The target is a bacterial HTH gntR-type domain-containing protein.

Target sequence: MDEKKETGKLLTRAVEKKIIKIIKENYMQPGDKLKNEYELAELLNVSRGTIREAIKSLISRNILEVRQGAGTFVSNKNGVPEDPLGLTFISDIKEDKKVALDLLDIRLMLEPEIAALAAVKGTTKQIKTMLEQCKIVEELIKKGEDYREADILFHKRIAQCSGNRVIENLIPIINSSVSLTINLTEDVFRQNTYKEHRAVAEAIASGDSLGAKCAMIVHLNTNRRGIEKNFSKK

Starting binder sequence: MRISKEEIARKLREEARRRGLDGVDVDFSRFSGDVSSDADIAELAELVAESYEDTDKIKTLVQALISIYKSQ

Co-folded model of the target and the binder:
Amino acid sequence: MDEKKETGKLLTRAVEKKIIKIIKENYMQPGDKLKNEYELAELLNVSRGTIREAIKSLISRNILEVRQGAGTFVSNKNGVPEDPLGLTFISDIKEDKKVALDLLDIRLMLEPEIAALAAVKGTTKQIKTMLEQCKIVEELIKKGEDYREADILFHKRIAQCSGNRVIENLIPIINSSVSLTINLTEDVFRQNTYKEHRAVAEAIASGDSLGAKCAMIVHLNTNRRGIEKNFSKK
Amino acid sequence: MRISKEEIARKLREEARRRGLDGVDVDFSRFSGDVSSDADIAELAELVAESYEDTDKIKTLVQALISIYKSQ
């Protein structure tokens, strides 16, 4: 049966969808353990080989993850690829600057409005979590430690306050892409960054929509100036 | 209501002086029309942020700008 491989590929995609459906319908969370290959093969009435290929595909898509010796689990990467903006091969320092400025242009289009929305929509719990993250970033900056991941999370916490789940997922994608422009992050971020973060966070916490928008504009423009100045010296 | 960009620039200089900043000169020529909305104030705040490098000065001026707008 020469069609066995084509039938297997069609079954593999169908099994991928069925596994995703099981995860959704059982309200499985990141870190929850998936049934093993034998259990899934029996449940879905397909070969173990088909299950293995479907799981391998879902792992490559960051939907599942393998923990060696422990099994297969729902991934905390939520199906987001590692380079969702296609920036892996940018290696020229002039292209790094261009990409960094392009990213800031997108951030300036979106994040001031998101901050304004956060000031209106943020729940007490979400605002508290955002304020805690603002302080984490501040402490890292004061200690001279790497605050990049904490900064990405701070902007995600602002996006969470918007009440829009798509915005919440989009902002970390944009902000984590800055890490691919390595030479910019270490020279651009200054000791005053935490004051700018604090201005944004306090405006959101007080429900000051216009103040939050303007504070974010100031923050992002300060970052832009840092990028422009850094590359002008090189 | 509506405020001309010349009037808001004048009020900004006065308010900045009250906040300890003298000789404020922000070029609002790139802004078109009268100031009548939050979006207009956000645009002026961006022009202020582009005009200076001193973060504390920028913050003071943007706060003054918002205060002027809200007092109308």
């Amino acid at each position: 049966m020469d069609e066995k491989k084509e039938t297997g590929k069609l079954l593999t995609r169908a099994v991928e969808k069925k596994i995703i459906k099981i995860i959704k319908e059982n309200y499985m969370q990141p870190g929850d353990k998936l049934k093993n290959e034998y259990e899934l093969a029996e449940l879905l009435n397909v070969s173990r080989g088909t299950i293995r290929e479907a799981i391998k595909s879902l792992i490559s898509r960051n939907i599942l993850e393998v923990r060696q010796g422990a099994g297969t689990f729902v991934s905390n990467k939520n199906g987001v690829p590692e380079d969702p903006l296609g920036l892996t091969f940018i290696s020229d320092i002039k292209e790094d600057k261009k990409v960094a400025l392009d990213l800031l242009d997108i951030r300036l289009m979106l994040e001031p409005e998101i901050a304004a929305l956060a000031a209106v929509k943020g729940t007490t719990k979400q605002i508290k979590t955002m304020l805690e993250q603002c302080k984490i970033v501040e402490e890292l900056i004061k200690k001279g430690e790497d605050y990049r991941e904490a900064d990405i999370l701070f902007h995600k916490r602002i996006a969470q306050c918007s009440g829009n789940r798509v915005i919440e997922n989009l902002i970390p994608i944009i902000n984590s892409s800055v890490s691919l422009t390595i030479n910019l992050t270490e020279d651009v971020f200054r000791q005053n960054t935490y004051k700018e973060h604090r201005a944004v966070a306090e405006a959101i916490a007080s429900g000051d929509s216009l103040g939050a928008k303007c504070a974010m504009i100031v923050h992002l423009n300060t970052n832009r100036r840092g990028i422009e100045k850094n590359f002008s010296k090189k | 209501m509506r405020i001309s960009k010349e009037e808001i620039a004048r009020k900004l200089r006065e308010e900045a002086r009250r906040r300890g900043l003298d000789g404020v000169d922000v070029d609002f020529s790139r802004f078109s029309g009268d100031v009548s909305s939050d979006a207009d104030i956000a645009e002026l705040a961006e022009l202020v942020a582009e005009s200076y490098e001193d973060t504390d000065k920028i913050k003071t001026l943007v706060q003054a700008l918002i205060s002027i707008y809200k007092s109308q």

All structures and effects on binding described here come from computational prediction, and none has been measured.

## Trial 1: Binder positions 46 and 66

The starting binder is the first template, meaning the best design so far. With glutamate 46 changed to aspartate and isoleucine 66 to leucine, it is predicted to bind far less tightly. In the template, Glu46 on helix 2 rests against target Ile217, and Ile66 on helix 3 against target Leu210 and Cys214. The variant cannot be placed reliably on the target, and this trial cannot separate the two mutations.

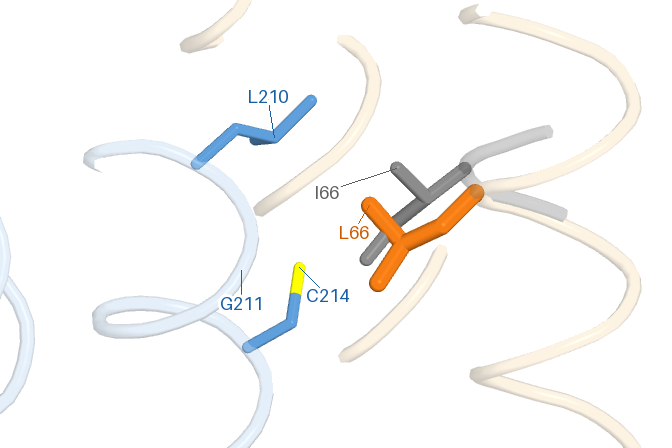
Isoleucine 66 to leucine near target Leu210, Gly211 and Cys214, with the old side chain in gray, the new in orange and target residues in blue. These views use one predicted model apiece and draw its polar contacts as dashes; the description keeps to bonds found in a majority of the models.

## Trial 2: Binder position 50

Mutating glutamate 50 to aspartate appears unfavorable to predicted binding. Glu50, on helix 2, only grazes target Asn221, Arg224 and Arg225. The shorter Asp50 forms a hydrogen bond to Asn221 and a salt bridge with Arg225, but binder Glu53 stops packing against that arginine. The new polar contacts may come at the expense of the neighboring fit.

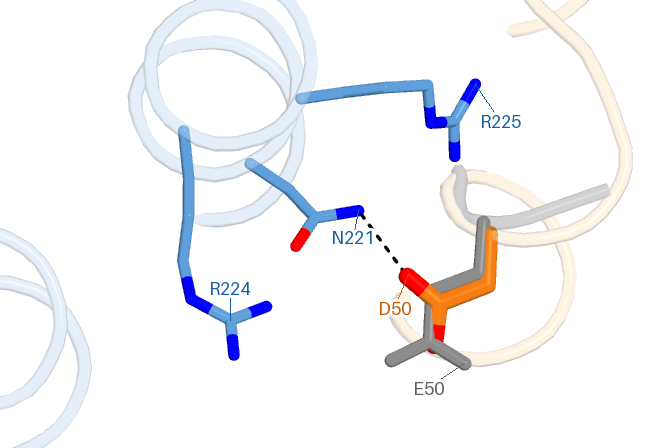
Glutamate 50 to aspartate beside target Asn221, Arg224 and Arg225.

## Trial 3: Binder position 50

What glutamate 50 to proline produces is much weaker predicted binding. Pro50 retains only a glancing contact with target Arg225, and binder Glu53 again loses its packing there. Proline lacks a backbone amide hydrogen, so it probably distorts helix 2 close to where the binder's backbone hydrogen-bonds to Arg225.

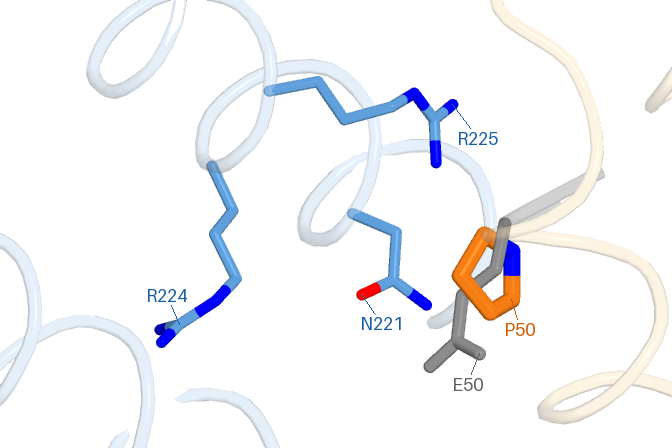
Glutamate 50 to proline beside target Asn221, Arg224 and Arg225.

## Trial 4: Binder position 70

Put simply, lysine 70 to serine is expected to loosen the binder's hold. Lys70, on helix 3, forms a salt bridge with Asp208 in a target loop, whereas the short, uncharged serine makes no lasting contact. Farther away, binder Ala49 and Glu53 lose their packing against target Asn221 and Arg225, respectively, suggesting that the salt bridge helps seat the whole binder.

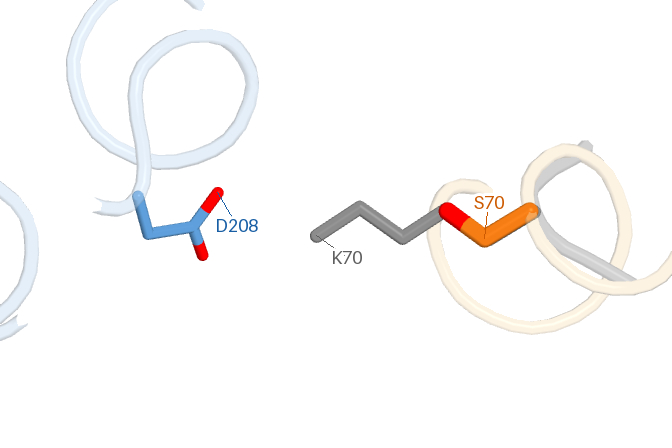
Lysine 70 to serine near target Asp208.

## Trial 5: Binder position 41

The isoleucine 41 to threonine mutant is classed as strongly reducing predicted affinity. Ile41, on helix 2, lies against target Leu210, and the variant has no dependable modelled arrangement. Threonine is also branched but is smaller and carries a hydroxyl group, which plausibly suits this hydrophobic contact poorly.

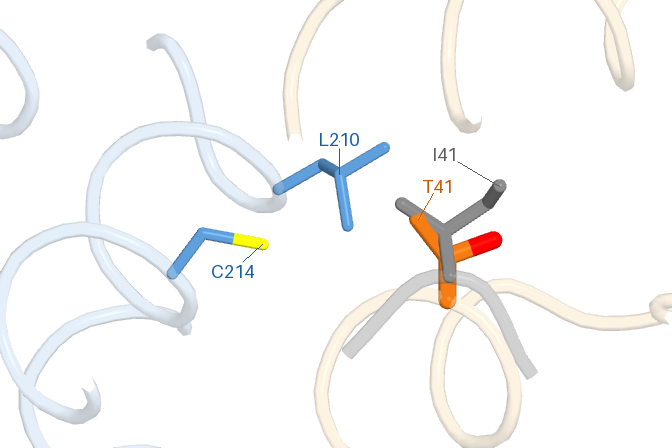
Isoleucine 41 to threonine near target Leu210 and Cys214, with the variant superimposed on the template's pose.

## Trial 6: Binder position 42

The alanine 42 to phenylalanine variant is predicted to form a far looser complex than the template. Ala42 presents just a methyl group from helix 2 to target Lys213. With phenylalanine, the binder's position becomes uncertain, and a likely explanation is that the ring cannot fit where the helices approach closely.

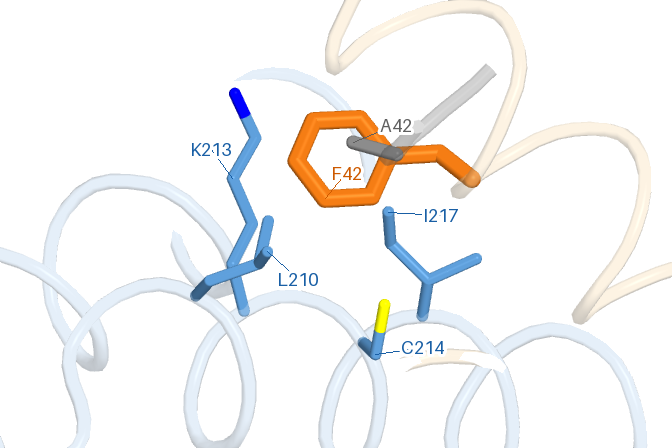
Alanine 42 to phenylalanine among target Leu210, Lys213, Cys214 and Ile217.

## Trial 7: Binder positions 41 and 56

Combining isoleucine 41 to alanine with aspartate 56 to tryptophan seems highly unfavorable to computed binding. Ala41 still meets target Leu210, though with less hydrophobic surface to offer. On helix 3, Asp56 lightly touches target Lys195, while Trp56 finds no consistent partner. Either the smaller side chain at 41 or the exchange of an acid for a bulky ring at 56 could be responsible.

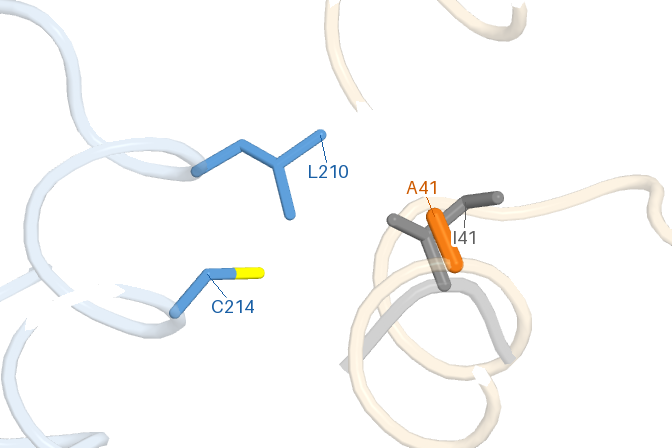
Isoleucine 41 to alanine near target Leu210 and Cys214.

## Trial 8: Binder positions 50 and 70

Together, glutamate 50 to glutamine and lysine 70 to arginine produce tighter predicted binding. Gln50 remains in slight contact with target Asn221 and Arg225, and Arg70 preserves the salt bridge with target Asp208. Binder Glu46 also gains a hydrogen bond to Asn221. Arginine's guanidinium group may pair better with the aspartate, or the neutral glutamine may let helix 2 settle differently, but neither mutation is isolated here. Both carry forward into the new template.

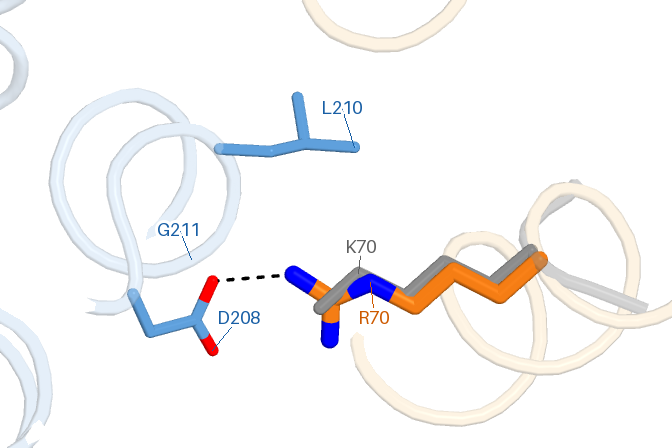
Lysine 70 to arginine near target Asp208, Leu210 and Gly211.

## Trial 9: Binder positions 50 and 66

In plain terms, glutamine 50 to tryptophan with isoleucine 66 to tyrosine is expected to make the binder stick far less tightly. Large aromatic groups replace a light contact with target Asn221 and Arg225 and a hydrophobic contact with target Leu210 and Cys214. No trustworthy placement emerges, so crowding at either site remains a conjecture.

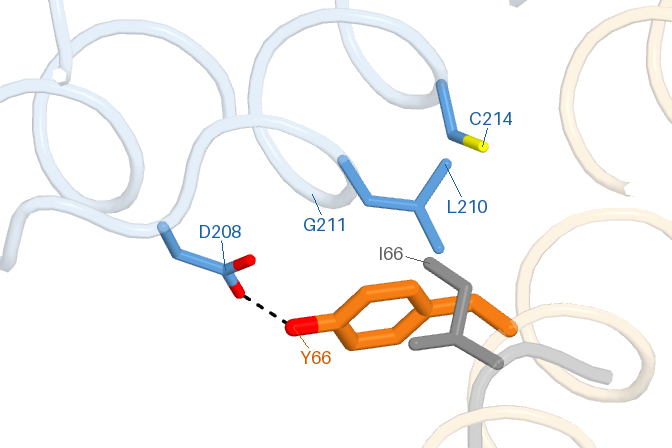
Isoleucine 66 to tyrosine among target Asp208, Leu210, Gly211 and Cys214.

## Trial 10: Binder position 50

The glutamine 50 to arginine mutant is classed as roughly neutral for predicted affinity. Arg50 turns a marginal contact with target Asn221 into a hydrogen bond, and binder Val62 picks up packing against target Cys214 and Val218. However, the new positive charge lies near target Arg224, and repulsion may cancel these gains. The template keeps glutamine.

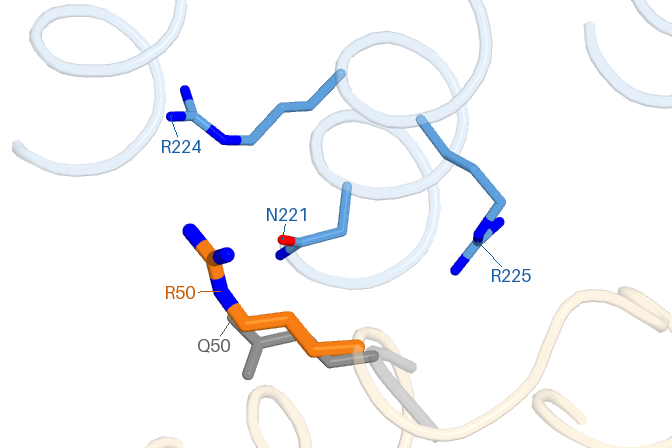
Glutamine 50 to arginine beside target Asn221, Arg224 and Arg225.

## Trial 11: Binder positions 38 and 41

The variant carrying aspartate 38 to methionine and isoleucine 41 to tyrosine is modelled as binding less tightly than the template. Both original helix 2 residues lean on target Leu210. Met38 continues to do so, but Tyr41 only skims it, and new packing of binder Val62 against target Cys214 does not compensate. A poorly fitting ring at 41 is plausible, although the methionine may contribute.

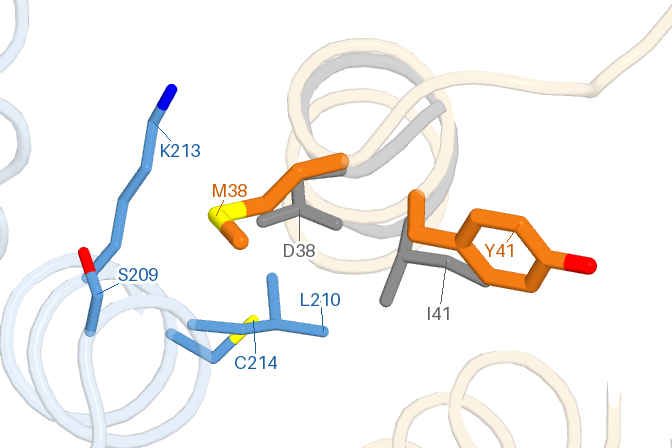
Aspartate 38 to methionine and isoleucine 41 to tyrosine near target Ser209, Leu210, Lys213 and Cys214.

## Trial 12: Binder position 66

On its own, isoleucine 66 to leucine seems largely inconsequential for predicted binding. Leu66 keeps the contact with target Leu210 while giving up that with Cys214. This tolerance points to aspartate 46 as the likelier cause of the loss in the first trial, perhaps through poorer reach toward target Ile217, although the template has since changed. Ile66 is retained.

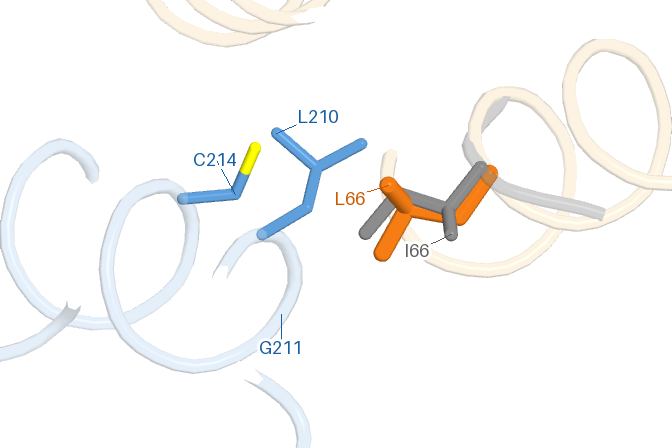
Isoleucine 66 to leucine near target Leu210, Gly211 and Cys214.

## Trial 13: Binder position 41

What isoleucine 41 to leucine yields is essentially unaltered predicted binding. Leu41 sits against target Leu210 as isoleucine does. Alongside the variants containing threonine, alanine and tyrosine, this suggests that a medium-sized aliphatic side chain matters more than its exact branching. The template is unchanged.

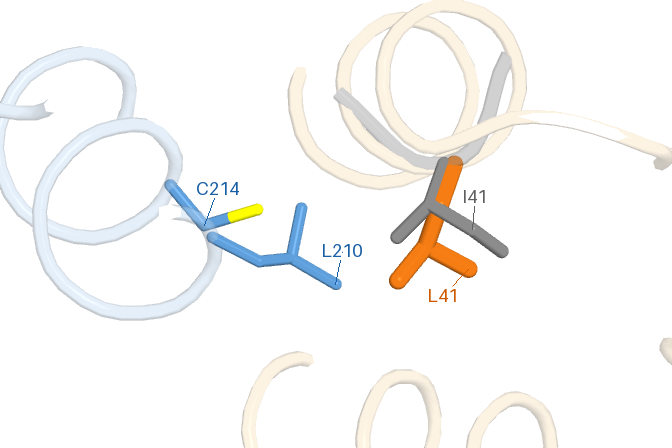
Isoleucine 41 to leucine near target Leu210 and Cys214.

## Trial 14: Binder position 56

Simply stated, aspartate 56 to glutamate is expected to leave the binder sticking about as before. In the current template, Asp56 forms a salt bridge with target Lys195, which the longer Glu56 only brushes. That particular pairing therefore seems to contribute little, at least while the negative charge remains nearby. Aspartate stays in the template.

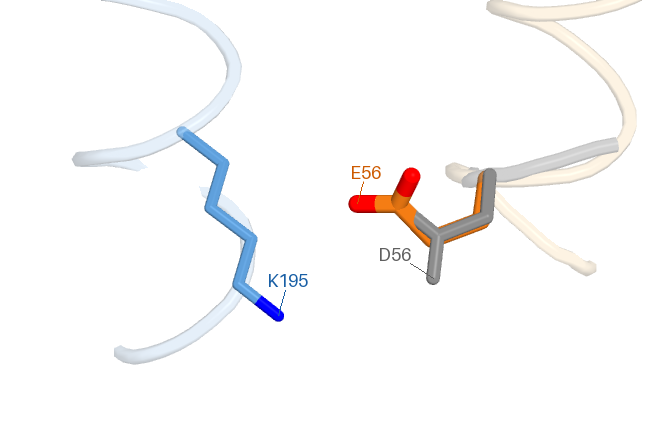
Aspartate 56 to glutamate near target Lys195.

## Trial 15: Binder position 59

The lysine 59 to leucine mutant is classed as enhancing predicted affinity. Lys59, on helix 3, has no persistent contact with the target, whereas Leu59 nestles against target Lys195, Ala199 and Val218. Binder Gln50 also gains a hydrogen bond to target Asn221, and binder Asp56 now packs against Lys195. Leucine probably covers a hydrophobic patch that lysine leaves unused, while removing a positive charge near the target's lysine. The mutation is kept.

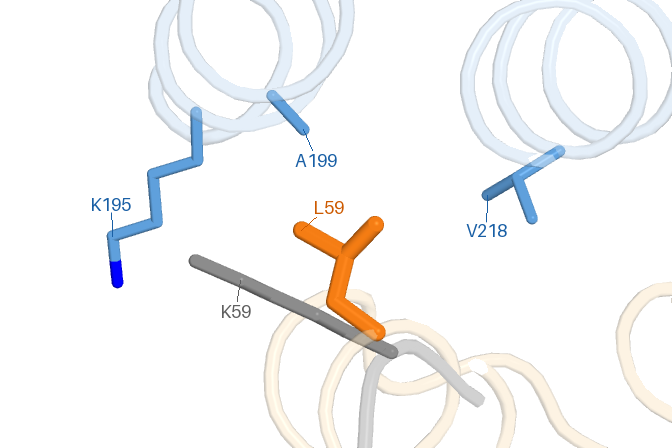
Lysine 59 to leucine among target Lys195, Ala199 and Val218.

## The resulting design

The best design overall combines glutamate 50 to glutamine, lysine 59 to leucine and lysine 70 to arginine. Its interface is modelled with confidence, and it is predicted to bind far more tightly than the starting binder.

Final binder sequence: MRISKEEIARKLREEARRRGLDGVDVDFSRFSGDVSSDADIAELAELVAQSYEDTDKILTLVQALISIYRSQ

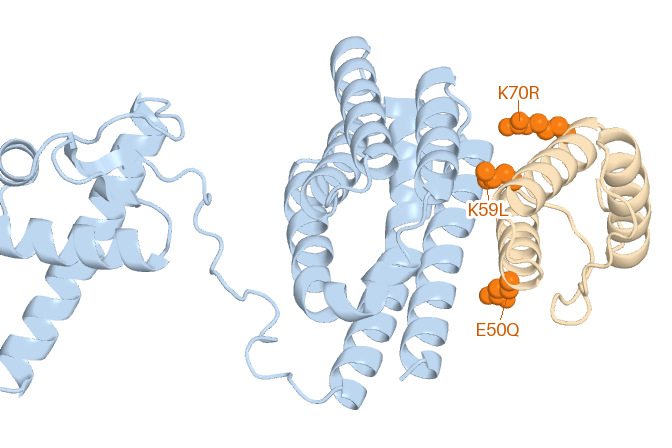
The final complex, with the target in pale blue, the binder in pale orange and the side chains that differ from the start as orange spheres.

## What the target asks of a binder

The predictions favor hydrophobic packing from binder helices 2 and 3 along target Leu210, Cys214, Ile217 and Val218. Isoleucine or leucine suits binder positions 41 and 66, which meet Leu210 together with Asp38 and Tyr69. Leucine at 59 extends the packing to target Ala199 and Lys195. Position 42 appears to need a small side chain, and alanines likewise occupy the contact positions 45 and 49.

Around this core, the models favor a long, positive residue at binder position 70 facing target Asp208, and glutamine or arginine at 50 near target Asn221. They tentatively support keeping Glu46, which reaches both target Ile217 and Asn221, and accept either acid at 56 near target Lys195. Binder Glu53 pairs with target Lys229 and packs against Arg225, though it is never mutated.

The predictions argue against threonine at 41, phenylalanine at 42, aspartate or proline at 50, and serine at 70. Aromatic replacements at 41, 50, 56 and 66 also warrant caution, although each appears only in a double mutant. Finally, a new hydrogen bond or salt bridge does not by itself assure tighter predicted binding, particularly when neighboring packing is lost.